# Fitting an antibody to a polar edge of a HicA toxin

How does an antibody grip a surface made largely of charges, amides and exposed backbone? Water already suits such groups, so burying them pays only if the binder supplies good partners. Our target, a type II toxin-antitoxin system HicA family toxin from Actinomycetes, poses this problem where a turn between two strands lies beside a helix end and an acidic tail.

The target: MVSEQSSRKVAKLLREAGWVPAADFVGSHRKWVSPQGRMMSIPEGHRMISPGVVRKIVKAIEENADDDI

The starting antibody Fv: VH: QVQLQQSGPGLVKPSQTLSLTCGISGDSVTNTSSLWNWLRQSPSRGLEWLGRTYYESKWQNDYAVSMKSRITINPDTSRNQFSLQLNSVTPEDTAVYYCARISTRVKSDDGKDIAVWGRGTLVTVSS VL: QSVLTQPPSASGTPGQRVTISCSGSSSNNLNNLFNWYQQVPGKPPKLLIYYNNKRPSGVSDRFSGSKSGTSASLAISGLQSEDEADYYCEAIETNTGERVFGGGTKLTVL

Every structure here is predicted, and every binding outcome is inferred from those models, with nothing measured. Antibody residues carry a VH or VL label, unlabelled residues belong to the target, and numbering runs sequentially along each chain.

At the start, both antibody chains surround the turn from Pro35 to Arg38, while CDR-H3 runs past Glu63 toward Asp66 and Asp68. Each design is built on, and compared with, the best so far, which we call the template.

## VH Arg105Lys and VH Val106Ile

We begin with VH Arg105Lys and VH Val106Ile, and predicted binding is essentially unchanged. Lysine lies against Glu63 as arginine does, while isoleucine only grazes Asp66, where valine rests. The starting template stays.

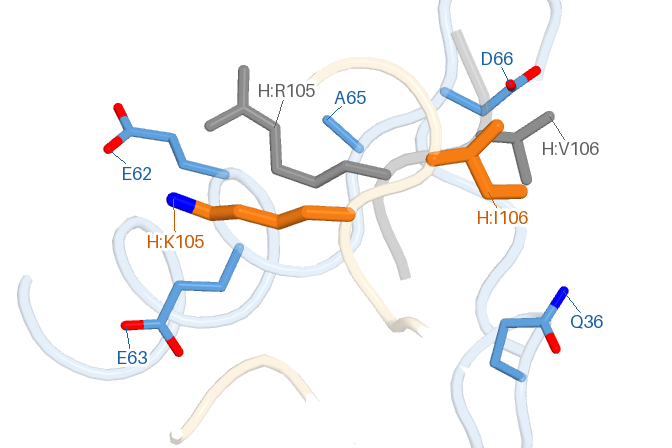
VH Arg105Lys and VH Val106Ile near Glu63 and Asp66, with old side chains gray, new ones orange and target residues blue. Here and below, any dashes link polar atoms that lie close in one sampled model; only those that persist from model to model count as bonds in the text.

## VH Thr32Gln and VL Lys54Ile

With VH Thr32Gln and VL Lys54Ile, the design scores below the template. VH residue 32 trades a faint touch on Glu63 for a backbone hydrogen bond to Arg38. The isoleucine loses lysine's contact with Asp68, hydrogen bond included. Removing a positive charge beside the acidic tail may be the cost.

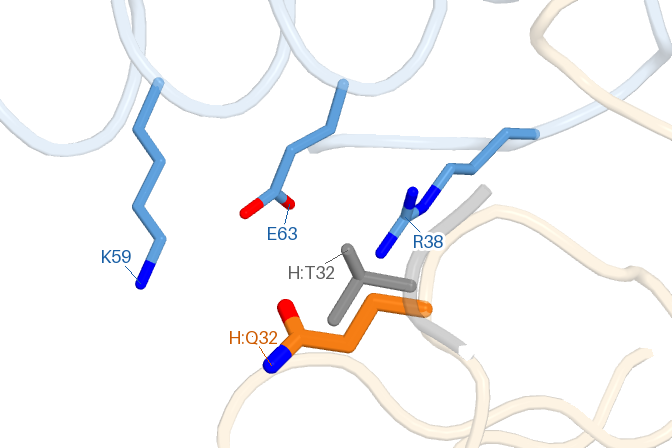
VH Thr32Gln with target Arg38, Lys59 and Glu63.

## VH Glu56Pro and VH Ile102Val

VH Glu56Pro with VH Ile102Val comes out ahead in the prediction. Glutamate's salt bridge to Arg38 gives way to a glancing proline contact, and valine, like isoleucine, hardly reaches Gln36. The contacts do not explain the gain, though proline may usefully stiffen CDR-H2. Both substitutions enter the template.

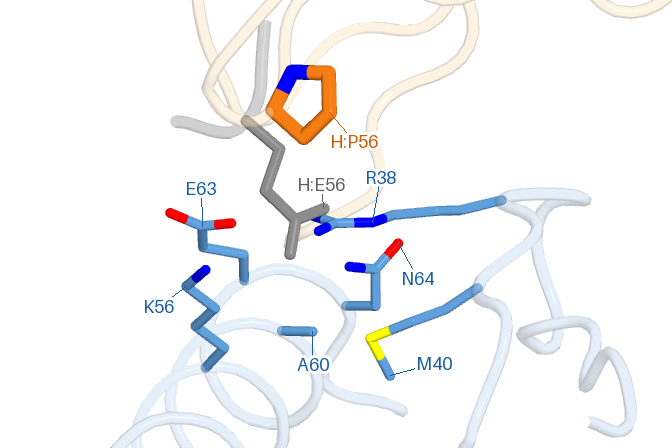
VH Glu56Pro with target Arg38, Met40 and Glu63.

## VH Arg52Pro and VH Arg105Tyr

The calculation strongly disfavors the pair named above. VH Arg52 lies against Gly37 and hydrogen-bonds to its backbone, and proline does neither. Tyrosine contacts Ala65 instead of arginine's partner, Glu63. New bonds form along the tail, but apparently cannot make up for these losses.

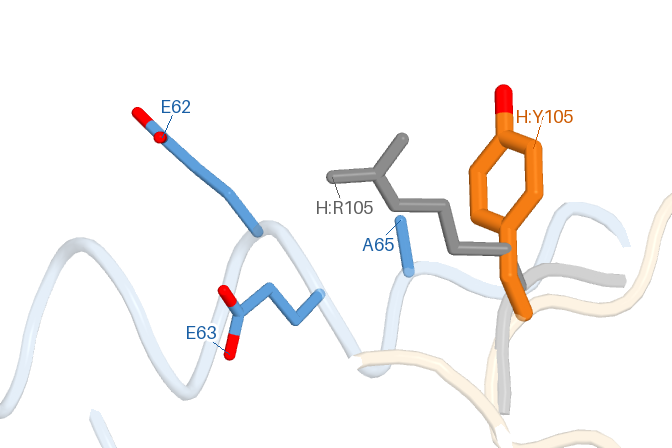
VH Arg105Tyr with target Glu62, Glu63 and Ala65.

## VH Ser108Lys and VH Ile114Tyr

Next come VH Ser108Lys and VH Ile114Tyr, and predicted binding is improved. Neither old side chain holds a steady contact. Now tyrosine rests against Gln36, lysine brushes Asp68, and the CDR-H3 backbone gains hydrogen bonds to Gln36 and Asp66. A ring against an amide and a cation near acids could each help. We carry both forward.

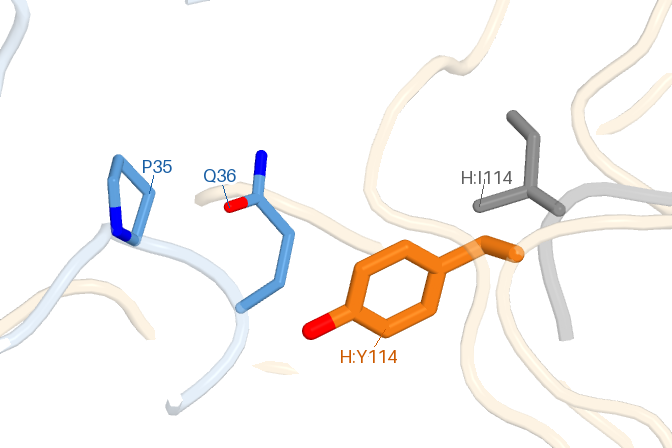
VH Ile114Tyr with target Pro35 and Gln36.

## VH Leu35Phe and VH Pro56Val

The design with VH Leu35Phe and VH Pro56Val ranks lower. Phenylalanine keeps leucine's contacts with Gln36 and Arg38 but misses Gly37, while valine meets Arg38 more fully than proline. VH Tyr54 loses its bond to the Met39 backbone, suggesting that the new shapes disturb the fit.

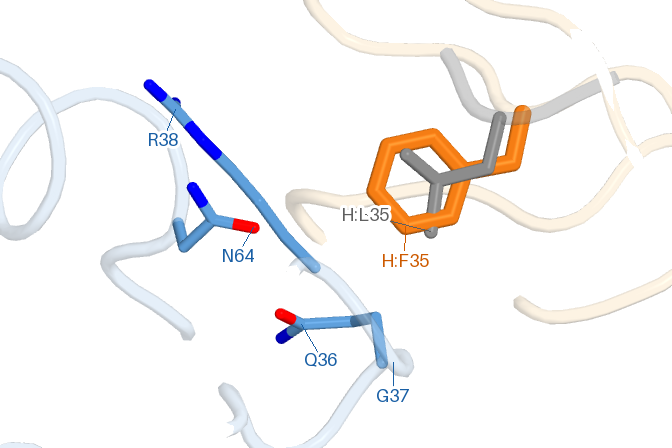
VH Leu35Phe with target Gln36, Gly37 and Arg38.

## VH Ser33Thr and VL Thr94Val

VH Ser33Thr and VL Thr94Val leave the prediction about level. VH residue 33 exchanges a hydrogen bond to the Glu63 backbone for simple contact. The VL valine covers Val20 and Val33 just as threonine does, so shape may matter more than a hydroxyl on this nonpolar patch. Neither is kept.

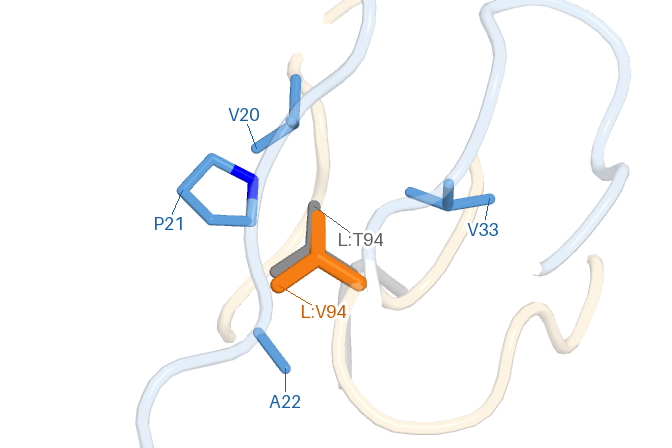
VL Thr94Val with target Val20 and Val33.

## VH Ser103Leu and VL Arg99Phe

When VH Ser103Leu joins VL Arg99Phe, predicted binding is reduced. VH residue 103 only skims Gln36 either way. Phenylalanine, however, cannot donate arginine's hydrogen bond to the Gln36 backbone, which is a plausible cause, although the pair is not separated.

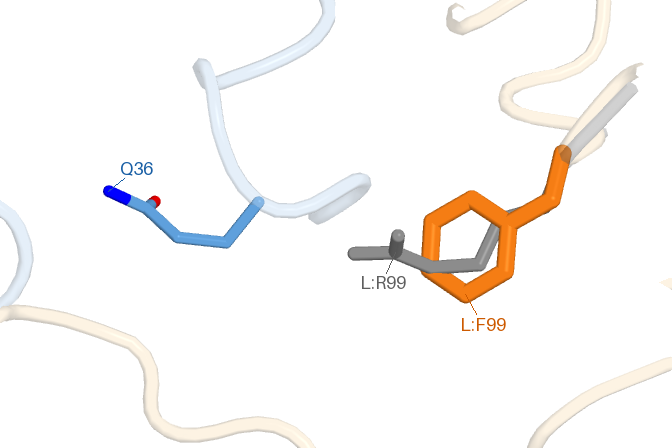
VL Arg99Phe with target Gln36.

## VH Val106Ile and VH Lys107Thr

VH Val106Ile with VH Lys107Thr scores about even with the template, which stays. Isoleucine keeps the Asp66 contact without valine's backbone bond, and threonine drops lysine's slight touch on Asp67. VH Thr32 and VH Ser33 also lose their hydrogen bonds to Glu63, so those look dispensable.

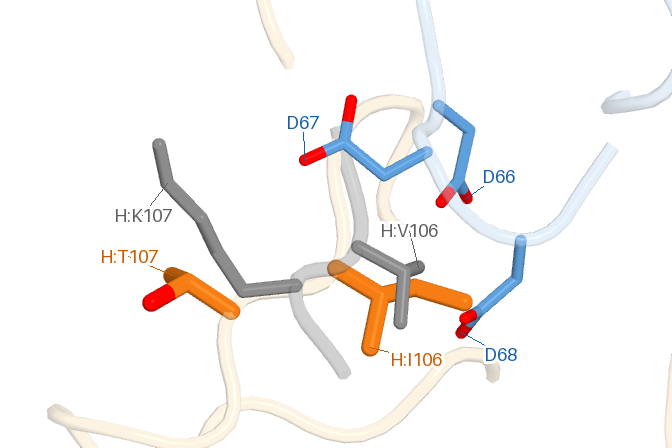
VH Val106Ile and VH Lys107Thr with target Asp66, Asp67 and Asp68.

## VL Asn31Tyr and VL Asn95Arg

VL Asn31Tyr and VL Asn95Arg put the design far below the template. Tyrosine loses asparagine's light contact with Val20 and Pro35. Arginine gives up the hydrogen bond to the Ala23 backbone and merely grazes Val20, Ala22 and Val33. A long, charged side chain probably suits those nonpolar neighbors poorly.

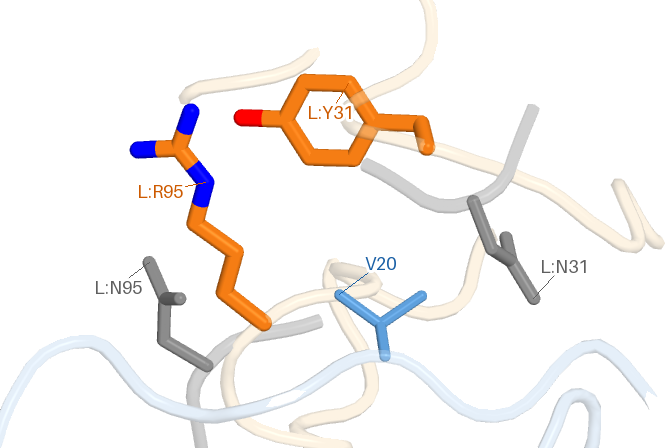
VL Asn95Arg and VL Asn31Tyr with target Val20, the old binder laid onto the new pose.

## VH Pro56Glu and VH Lys108Ser

VH Pro56Glu and VH Lys108Ser restore two starting residues, and the design comes out far behind in the prediction. Glutamate recovers its salt bridge to Arg38, but VH Tyr54 loses contact with that arginine. Serine's backbone bonds to Asp67, replacing lysine's brush with Asp68. Both substitutions make the antibody more negative, which may hurt at an acidic site despite the salt bridge.

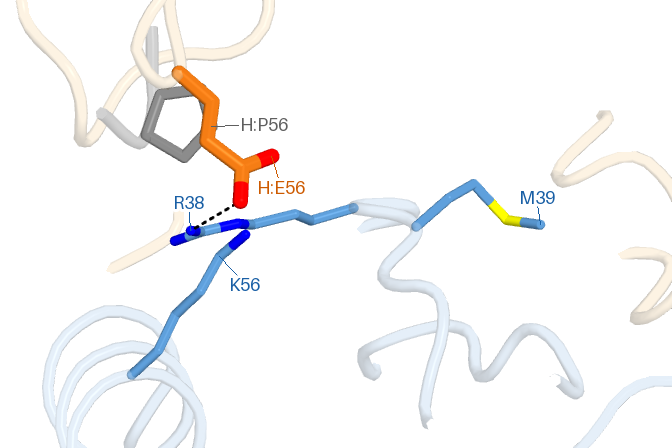
VH Pro56Glu with target Arg38, Met39 and Lys56.

## VH Val102Leu and VH Thr104Leu

With VH Val102Leu and VH Thr104Leu, predicted binding is sharply reduced. VH residue 102 loses its marginal touch on Gln36. VH Thr104 nestles against Gln36 and Asn64 and hydrogen-bonds to Gln36 and the Glu63 backbone, whereas leucine contacts Arg38 and Asn64 without those bonds. A small polar residue seems better suited to bridging turn and helix.

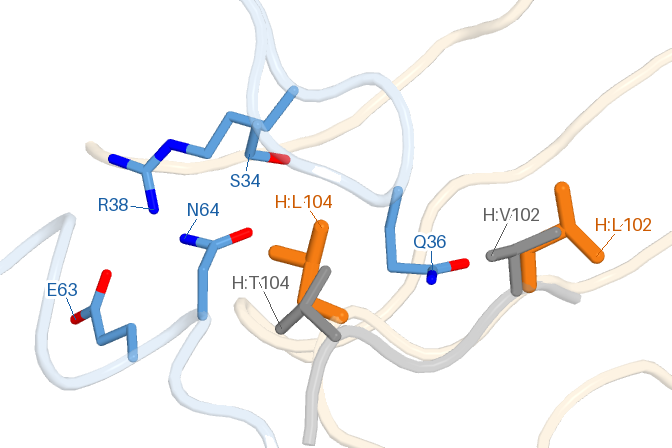
VH Thr104Leu and VH Val102Leu with target Gln36, Arg38, Glu63 and Asn64.

## VH Thr32Val and VH Arg105Lys

The pairing of VH Thr32Val and VH Arg105Lys ranks higher and becomes the template. Valine rests against Glu63 in place of threonine's hydrogen bond. Lysine keeps arginine's Glu63 contact and its bond to the Glu62 backbone, and also reaches the Ala65 backbone. The same lysine brings no gain in our first design, so the benefit may depend on the valine or the changed template.

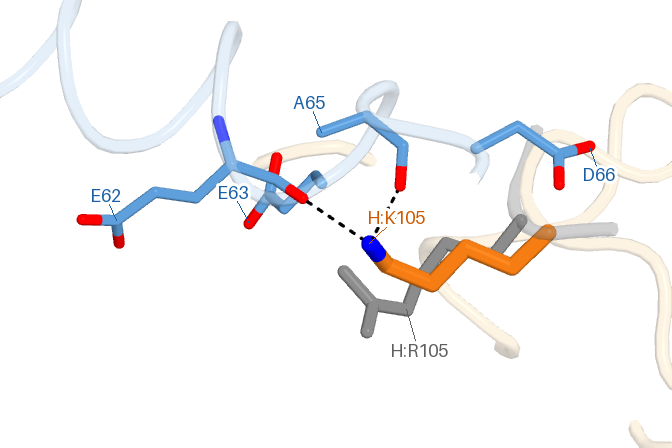
VH Arg105Lys with target Glu62, Glu63 and Ala65.

## VH Val106Ile and VH Tyr114Leu

VH Val106Ile with VH Tyr114Leu is disfavored by the calculation. Isoleucine again touches Asp66 without the backbone bond, leucine loses tyrosine's contact with Gln36, and VH Lys105 releases Ala65. Since this isoleucine appears in two neutral designs, the missing ring is the likelier cause.

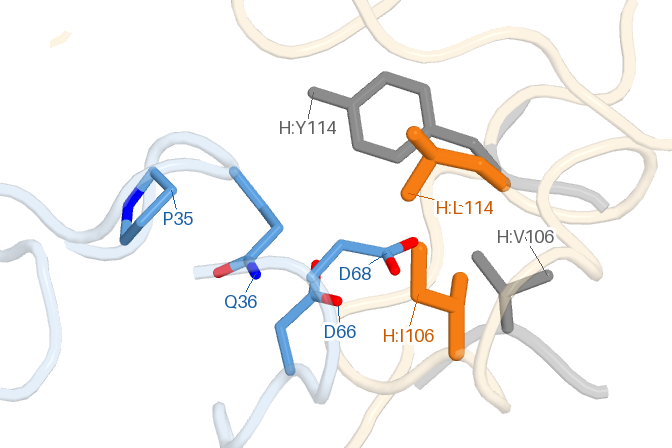
VH Val106Ile and VH Tyr114Leu with target Gln36 and Asp66.

## VH Tyr54Met and VH Ser103Leu

Given VH Tyr54Met and VH Ser103Leu, the design ranks much lower. Methionine still lies along Arg38 but lacks tyrosine's hydrogen bond to the Met39 backbone. Leucine, like serine, scarcely meets Gln36, yet neighboring VH Thr104 no longer sits snugly there. Both designs with this leucine fall behind, so either substitution may contribute.

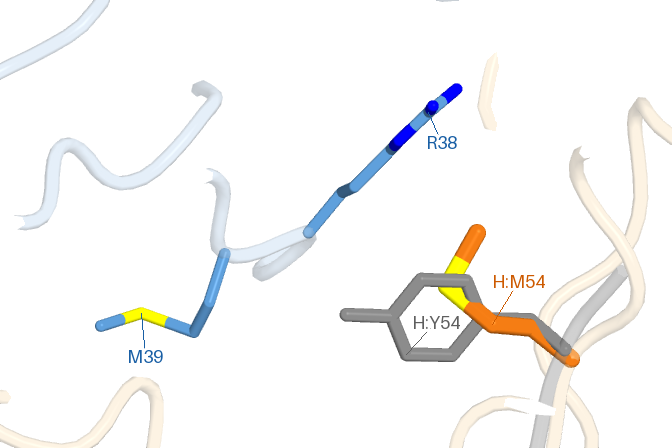
VH Tyr54Met with target Arg38 and Met39.

## VH Val102Ile and VL Tyr51Phe

VH Val102Ile plus VL Tyr51Phe scores below the template. VH residue 102 stays at the fringe of Gln36. Phenylalanine still contacts Asp66 and Ile69, but tyrosine's hydrogen bonds to Gln36 and Asp66 vanish. That hydroxyl probably helps tie the turn and tail to the antibody.

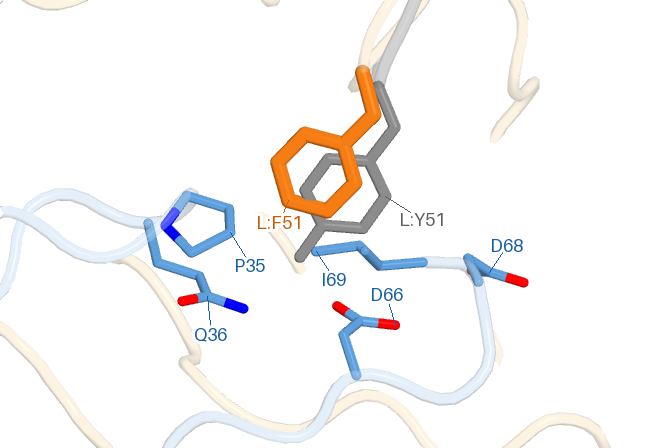
VL Tyr51Phe with target Gln36, Asp66 and Ile69.

## What this target asks of a binder

The best design is the template carrying VH Thr32Val, Glu56Pro, Ile102Val, Arg105Lys, Ser108Lys and Ile114Tyr, with VL untouched. It ranks far above the start, and its interface is confidently predicted.

Its sequence: VH: QVQLQQSGPGLVKPSQTLSLTCGISGDSVTNVSSLWNWLRQSPSRGLEWLGRTYYPSKWQNDYAVSMKSRITINPDTSRNQFSLQLNSVTPEDTAVYYCARVSTKVKKDDGKDYAVWGRGTLVTVSS VL: QSVLTQPPSASGTPGQRVTISCSGSSSNNLNNLFNWYQQVPGKPPKLLIYYNNKRPSGVSDRFSGSKSGTSASLAISGLQSEDEADYYCEAIETNTGERVFGGGTKLTVL

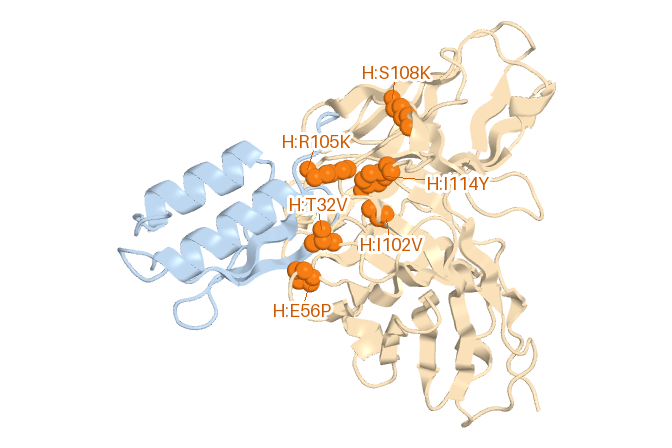
The final complex, with the target pale blue, the binder pale orange and side chains that differ from the start as orange spheres.

Because substitutions come in pairs, lessons about single positions remain inferences. Above all, the predictions favor side chains that hydrogen-bond to exposed target backbone: VL Arg99 to Gln36, VH Arg52 to Gly37, VH Tyr54 to Met39, VH Thr104 to Glu63, VH Lys105 to Glu62 and Ala65, and VL Asn95 to Ala23.

Around Gln36, they favor the ring of VH Tyr114, the hydroxyl of VL Tyr51 and the moderate bulk of VH Leu35. Compact residues fit at VH 32, VH 102 and VL 94, while proline at VH 56 with lysine at VH 108 is preferred to glutamate with serine.

The calculations tolerate conservative changes at VH 33 and VH 106. They disfavor making the antibody more negative, and above all replacing a well-placed hydrogen-bond donor with a side chain that merely touches the target.